A histidine on a helix of the ribonuclease VapC from Thermaceae marks this site, with alanines and leucines nearby and several glutamates around them. The binder is a nanobody. All structures and binding effects here come from computation rather than measurement.

Target sequence: MIPPFLDTSALVKRYDPHEPGGSEVRALLEGAKAVLVSSLAIVEAVSAFRIKERQGVFTPEEVHLAVEALEAHAALQYRSVPPRPPVLREAKRLLLRHKLRAYDALHLATALVVARVGGLHPQELPFWTADEEQAKAAEAEGLAVRRV

Starting nanobody: EVQLLESGGGEVQPGGSLRLSCAASGFTFSLSALSWYRQAPGKQREWVSTILVGGSTKYAESVKGRFTISRDNAKNTLYLQMSSLRAEDTAVYYCAKAEGFFATRYKNEKYYGYWGQGTLVTVKP

Structure prediction before any mutation:
């Protein structure tokens, strides 16, 4: 079974019961033995939890508990991929072709490099995102896109 | 399919102790938040305790210092060690599995999709 890849916009939905599309993400993650993420997604998720605190959605205790869960999930289920030189090169190519912010391109580049190193056609790698520009770019690059 | 099977209930004198168990199957136990609830006759079901995926434990004020939640991931079993039992602790105790992780709402029973049949604890007056 090929692990799905989640960008940060999809991953964070696991941690807030009020996020639209969250039940689909949680169902995926309860069934998965492993999932692929950029190591950047872990950092971005903590930032997202703090944003929810400033918005009044999370209390300070809830941020702490979300980070604890994120770290436990990362130890048990998430396969984090750091942005090493092949990912950086792929991200630059993607930025020249698609309307993406730099961090969005890094996530997409990570998925494409993982597929290539694993000997997978891009259509064999599920790519989960909640961002429409990311979804369009991922489709154009041939990944099996799941929108949440 | 998810199954939760409670055991360990019984009659006990005030001040006594019991250990409840919940044998779980059909899901990845170590990645789940798990809770104990209880329902006394004529009352609404109430939250007792939660163990979160990261190991944090939470307790209702009425049971703090007397009850201990724990789990054994190798045996897929959740426990509730109850001590210093009082007549007010008489209830059917339920094991519940959260639908995913809900750091912000672990006390809210609507986020628990799977429940055991319950085990009765009776503390004599």
């Amino acid at each position: 079974m090929i692990p799905p890849f989640l960008d940060t916009s999809a991953l964070v939905k696991r941690y807030d019961p009020h996020e639209p599309g969250g039940s689909e993400v949680r169902a995926l993650l309860e069934g998965a033995k492993a999932v692929l993420v950029s190591s950047l997604a872990i950092v971005e998720a903590v930032s997202a939890f703090r944003i929810k605190e400033r918005q009044g959605v999370f209390t300070p205790e809830e941020v702490h508990l979300a980070v604890e869960a994120l770290e436990a999930h990362a130890a048990l289920q998430y396969r984090s991929v750091p942005p090493r030189p092949p990912v950086l090169r792929e991200a630059k190519r993607l930025l020249l072709r698609h309307k993406l912010r730099a961090y969005d391109a890094l996530h997409l580049a990570t998925a494409l490099v993982v597929a290539r190193v694993g000997g997978l056609h891009p259509q064999e790698l599920p790519f989960w995102t909640a961002d429409e520009e990311q979804a369009k770019a991922a489709e154009a690059e041939g990944l099996a896109v799941r929108r949440v | 399919e998810v199954q939760l099977l409670e055991s360990g209930g019984g009659e006990v004198q005030p001040g006594g102790s019991l250990r409840l168990s919940c044998a779980a199957s059909g899901f990845t136990f170590s990645l789940s938040a798990l809770s104990w609830y209880r329902q006394a006759p004529g009352k609404q079901r109430e939250w007792v305790s939660t163990i979160l995926v990261g190991g944090s434990t939470k307790y209702a004020e009425s049971v703090k210092g007397r009850f201990t939640i724990s789990r054994d991931n190798a045996k897929n079993t959740l426990y509730l060690q109850m001590s210093s039992l009082r007549a007010e602790d008489t209830a059917v105790y339920y094991c519940a599995k959260a639908e995913g992780f809900f750091a912000t709402r672990y006390k809210n029973e609507k986020y628990y999709g799977y429940w055991g049949q319950g085990t009765l604890v009776t503390v004599k007056p």

Numbering runs sequentially along each chain, without an antibody scheme. Each design is built on and compared with the current lead, initially the starting nanobody.

Q: What does T104I in CDR3 do?

A: Predicted affinity rises. Thr104 rests against only the target's Glu62, whereas isoleucine also reaches Pro17, Phe58, Leu65 and Ala66. A larger nonpolar side chain probably suits this mostly hydrophobic patch. This design becomes the current lead.

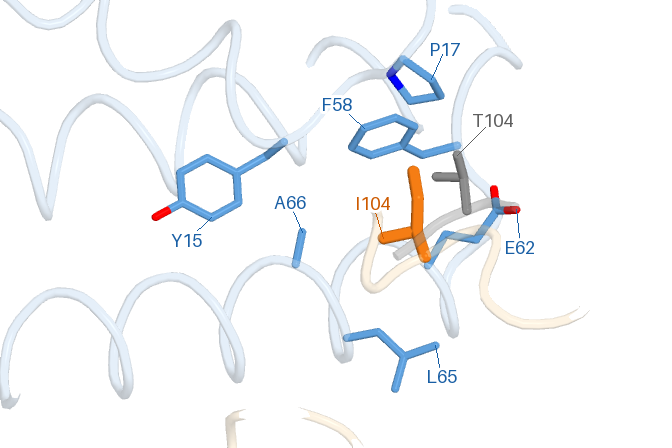
T104I near target Pro17, Phe58 and Glu62, with the old side chain gray, the new one orange and target residues blue. The close-ups each come from a single predicted structure, whose polar contacts are dashed; the text counts only contacts that most of the models share.

Q: How does V53D in CDR2 fare?

A: The modelled interface deteriorates. Val53 lies against target Ala69, Ala72 and His73. Aspartate hydrogen-bonds to the histidine but leaves both alanines, and the bond may not repay the cost of partly burying a charge.

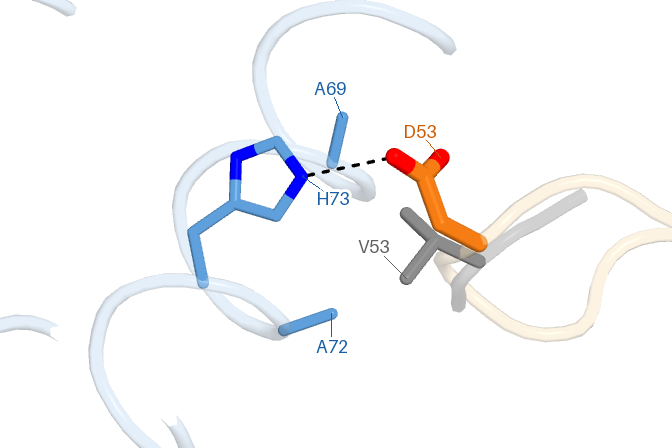
V53D beside target Ala69, Ala72 and His73.

Q: What about the opposite charge, V53K?

A: Predicted affinity falls sharply. The variant cannot be placed reliably on the target, so its contacts are unknown. Lysine is plausibly too long and polar for valine's spot by the alanines.

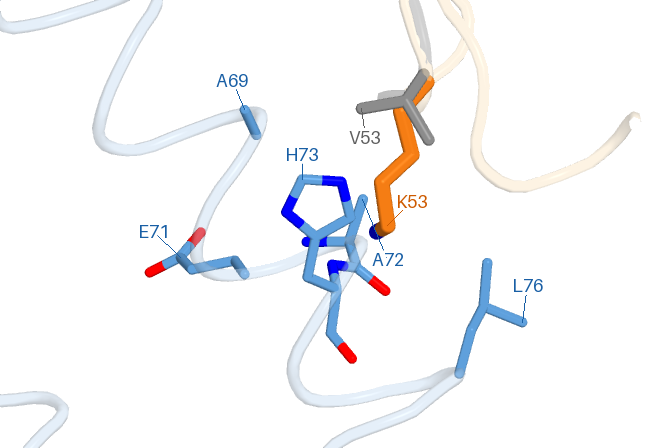
V53K laid onto the earlier pose, near target Ala69, Ala72 and His73.

Q: What happens with V53P and I104A together?

A: The pair makes the modelled interface deteriorate. Proline only grazes target Ala72 and His73, and Ala104 keeps just the contact with target Glu62. Both surrender nonpolar packing, so either could be responsible.

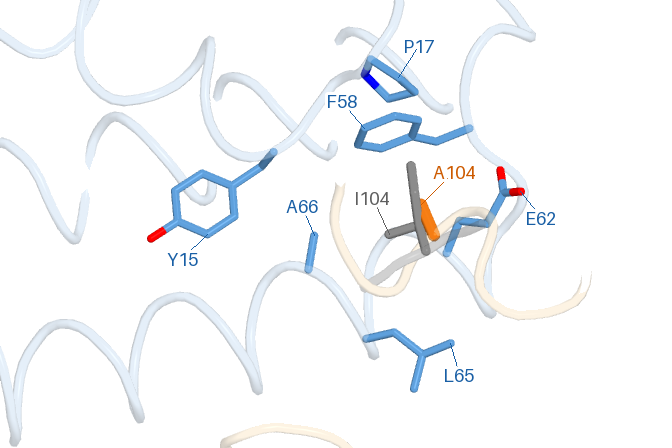
I104A with target Pro17, Phe58 and Glu62.

Q: What follows from F102I in CDR3?

A: Predicted affinity holds about level. Phe102 touches target Pro17 and Arg26, while isoleucine finds no lasting partner, suggesting that those contacts add little here. The current lead keeps phenylalanine.

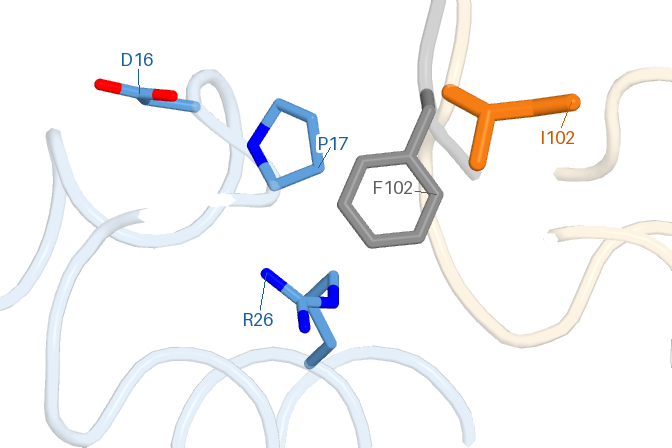
F102I near target Pro17 and Arg26.

Q: How do K97R and R105T in CDR3 combine?

A: Predicted affinity falls. Arg97 preserves lysine's salt bridge to target Glu30. Thr105 still touches target Pro17 but loses arginine's salt bridge to Glu62 and hydrogen bond to the Val57 backbone. That loss is the likelier cause, though the pair does not isolate it.

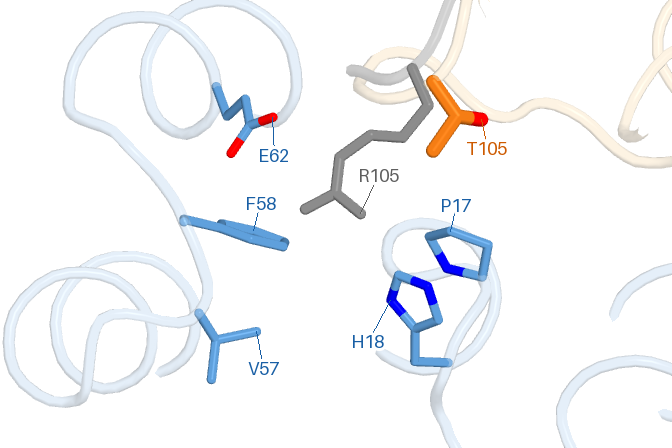
R105T with target Pro17, Val57 and Glu62.

Q: What comes of L52F in CDR2 with A98S in CDR3?

A: The modelled interface is about as good as before. Leu52 skims target Leu65 and Glu68, and phenylalanine settles against Leu65. Binder residue 98 has no stable contact in either form. The current lead still carries only T104I.

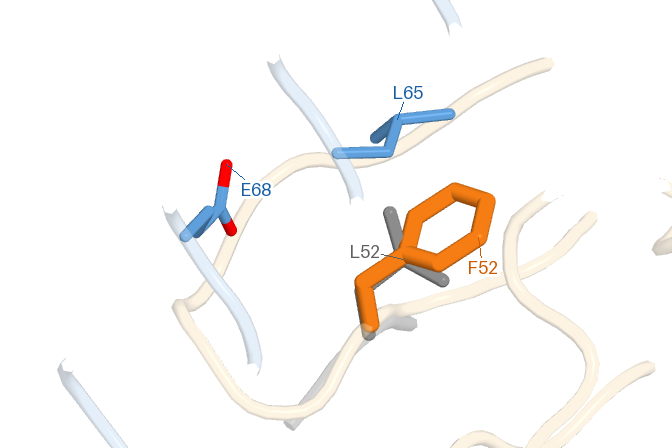
L52F beside target Leu65 and Glu68.

Q: And L52F with F101N in CDR3?

A: Predicted affinity rises greatly. Phe52 again meets target Leu65. Phe101 rests on target Ala69 and His73, whereas asparagine only brushes Arg14, Leu29, Glu30 and His73. Meanwhile, the binder's Phe102 gains packing against target Tyr15, Leu65 and Ala66.

Removing one ring may let its neighbour seat better. The previous design points to F101N as the driver, but it is never tried without L52F. Both join T104I in the current lead.

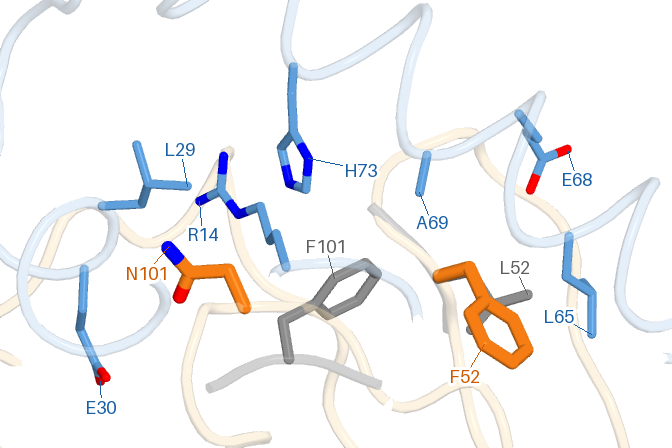
F101N and L52F with target Arg14, Leu65, Ala69 and His73.

Q: What is the effect of R105G?

A: The modelled interface deteriorates. Glycine cannot replace arginine's bonds to target Glu62 and Val57, and the binder's Gly100 also loses its backbone hydrogen bonds to target Arg14 and Glu30. Arginine appears to supply a complementary charge and may steady the loop.

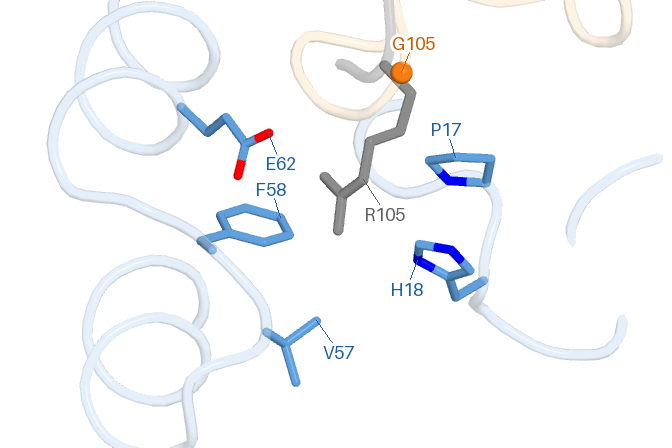
R105G near target Val57 and Glu62.

Q: Where does I104V leave the design?

A: Predicted affinity falls. Both side chains touch target Pro17, Phe58 and Glu62, so the contacts alone do not explain it. Valine, one carbon smaller, may fill the space less completely.

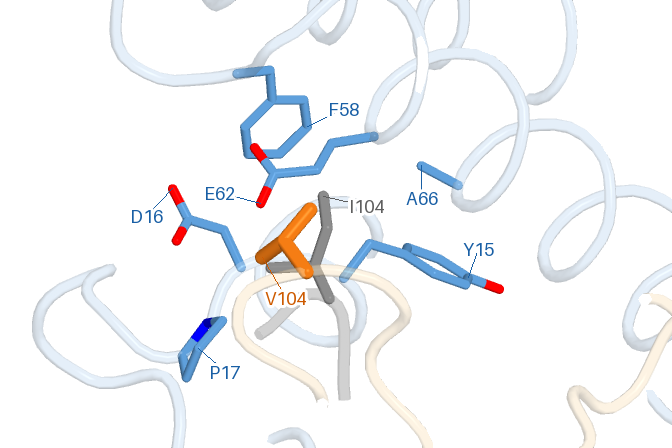
I104V with target Pro17, Phe58 and Glu62.

Q: How does the interface respond to V53F?

A: The modelled interface deteriorates severely. The ring keeps target Ala72 but trades Ala69 and His73 for Leu76. The binder's Leu31, in CDR1, loses its backbone hydrogen bond to target His73 and its contact with Gln77. The added bulk probably displaces neighbouring parts of the nanobody.

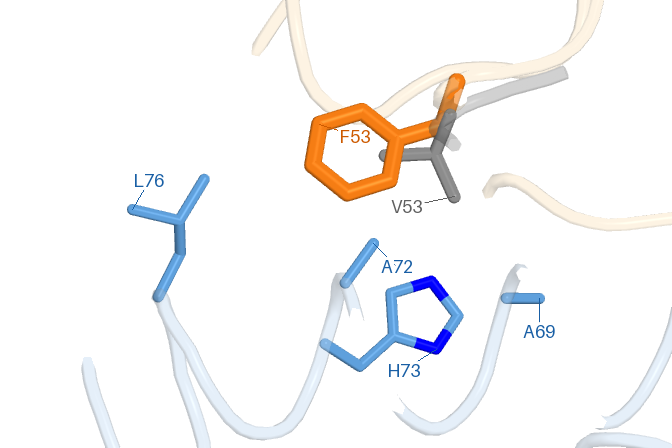
V53F among target Ala69, Ala72, His73 and Leu76.

Q: What does G54N in CDR2 bring?

A: It brings a fall in predicted affinity. Like glycine, asparagine hardly reaches target Glu68 and Ala72. However, binder Val53 leaves target Ala69, and binder Ser56 loses a hydrogen bond to target Glu68. A side chain here may shift the loop.

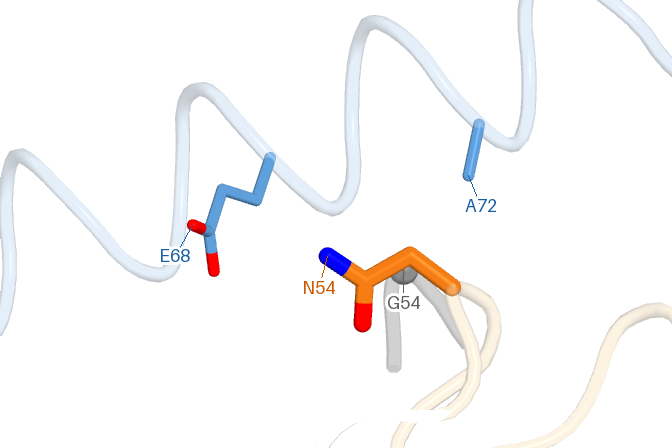
G54N near target Glu68 and Ala72.

Q: How does F102W compare with the current lead?

A: Predicted affinity falls. Phe102 now nestles among target Tyr15, Leu65, Ala66 and Ala69, while tryptophan lies against Pro17 and Arg26 instead. The double ring seems too large for that hydrophobic pocket.

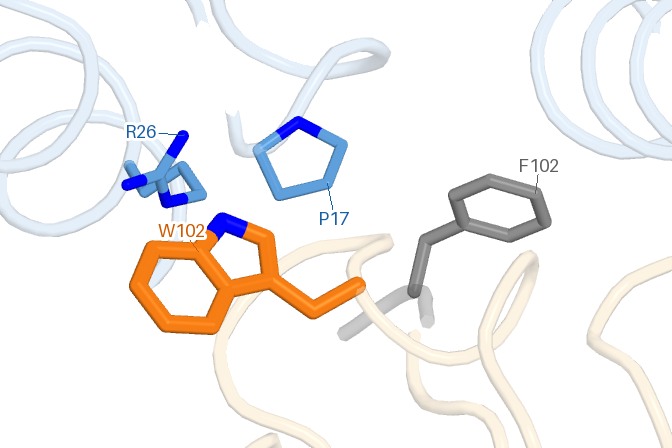
F102W near target Pro17 and Arg26, with the old binder laid onto the new pose.

Q: What results from Y106T with Y111E, both in CDR3?

A: The modelled interface deteriorates. Thr106 gives up tyrosine's packing against target Leu65. Glu111 retains contact with target Pro17 and adds a hydrogen bond to His18. The new bond may not offset removing two rings, but the effects cannot be separated.

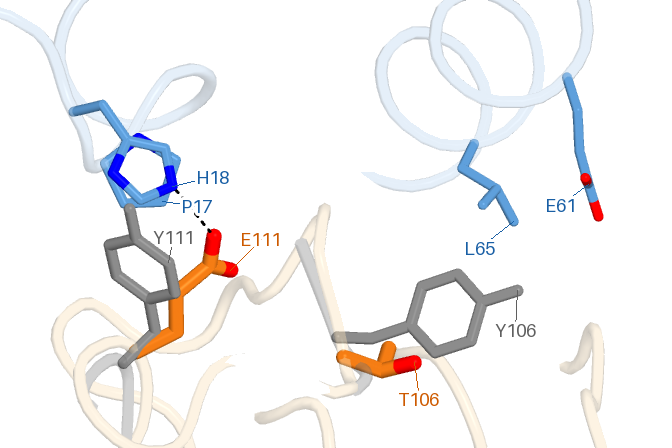
Y106T and Y111E with target Pro17, His18 and Leu65.

Q: What about A98G with F102A?

A: Together they make predicted affinity fall. Binder residue 98 still has no steady partner, Ala102 loses all of phenylalanine's pocket contacts, and Val53 slips off target Ala69 and His73. The missing ring is a likely cause, though glycine could also loosen the loop.

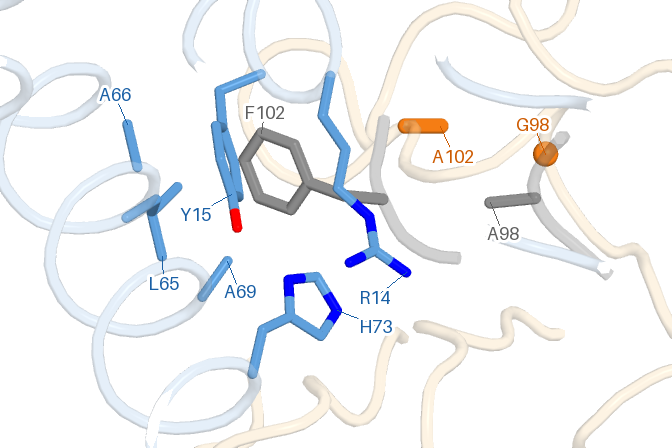
F102A and A98G with target Tyr15, Leu65, Ala66 and Ala69.

Q: How does G54Y turn out?

A: Predicted affinity falls steeply. Tyrosine leans on target Glu68 and Ala69, making more contact than glycine, but binder Val53 loses its hold on that alanine. As with asparagine, the side chain apparently disrupts its neighbour's fit.

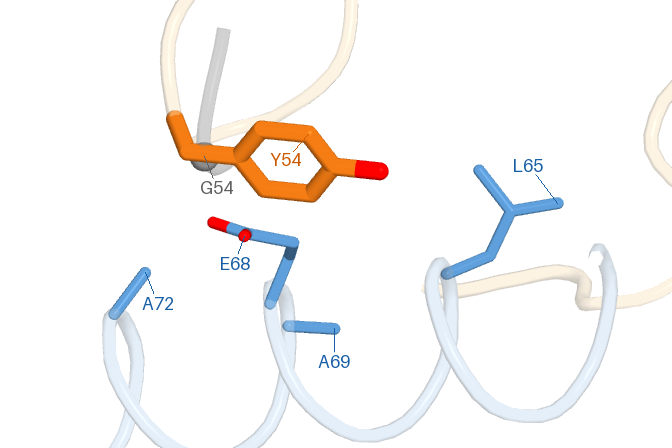
G54Y beside target Glu68, Ala69 and Ala72.

Q: What do V53I and G100A do together?

A: The modelled interface deteriorates. Ile53 keeps target Ala69 and Ala72 but loses His73. Ala100 retains the backbone bonds to target Arg14 and Glu30 and adds contact with Arg26, while binder Tyr114 leaves target Glu30. Either extra carbon could upset a close fit.

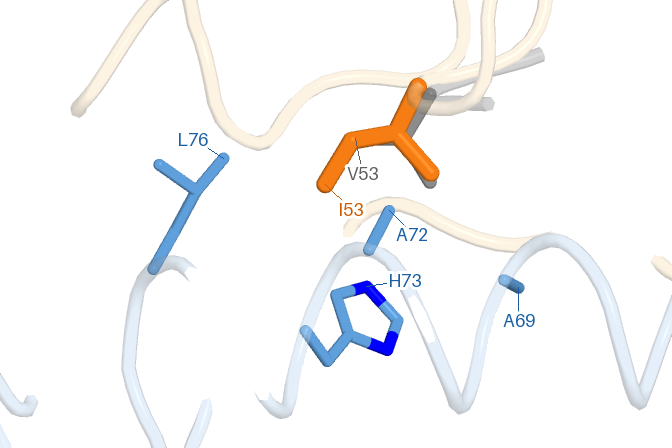
V53I with target Ala69, Ala72 and His73.

The best design overall carries L52F, F101N and T104I. Its interface is confidently modelled, and its predicted affinity is far above that of the starting nanobody.

Final sequence: EVQLLESGGGEVQPGGSLRLSCAASGFTFSLSALSWYRQAPGKQREWVSTIFVGGSTKYAESVKGRFTISRDNAKNTLYLQMSSLRAEDTAVYYCAKAEGNFAIRYKNEKYYGYWGQGTLVTVKP

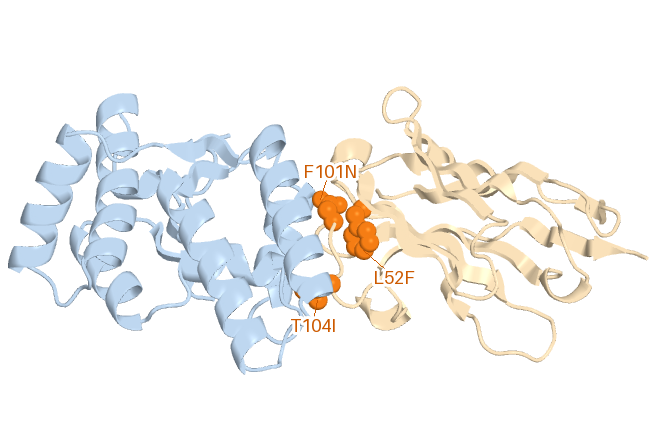
The final complex, with the target pale blue, the binder pale orange and the L52F, F101N and T104I side chains as orange spheres.

Against this target, the predictions favor nonpolar side chains of closely matched size: Ile104 by target Pro17 and Phe58, Phe102 in the pocket formed by target Tyr15, Leu65, Ala66 and Ala69, and Val53 against target Ala69, Ala72 and His73. They also favor the smaller, polar Asn101 in combination with Phe52, and glycine at binder position 54.

Around that core, the favored design meets target Glu30, Glu61 and Glu62 with the positive charges of Lys97, Lys58 and Arg105, respectively, though only the arginine is tested alone. It also keeps the rings of Tyr106 and Tyr111. The predictions argue against charge or bulk at binder position 53, added side chains at 54, tryptophan at 102, smaller residues at 104 and removal of Arg105. A new contact is best judged alongside the neighbouring contacts it displaces.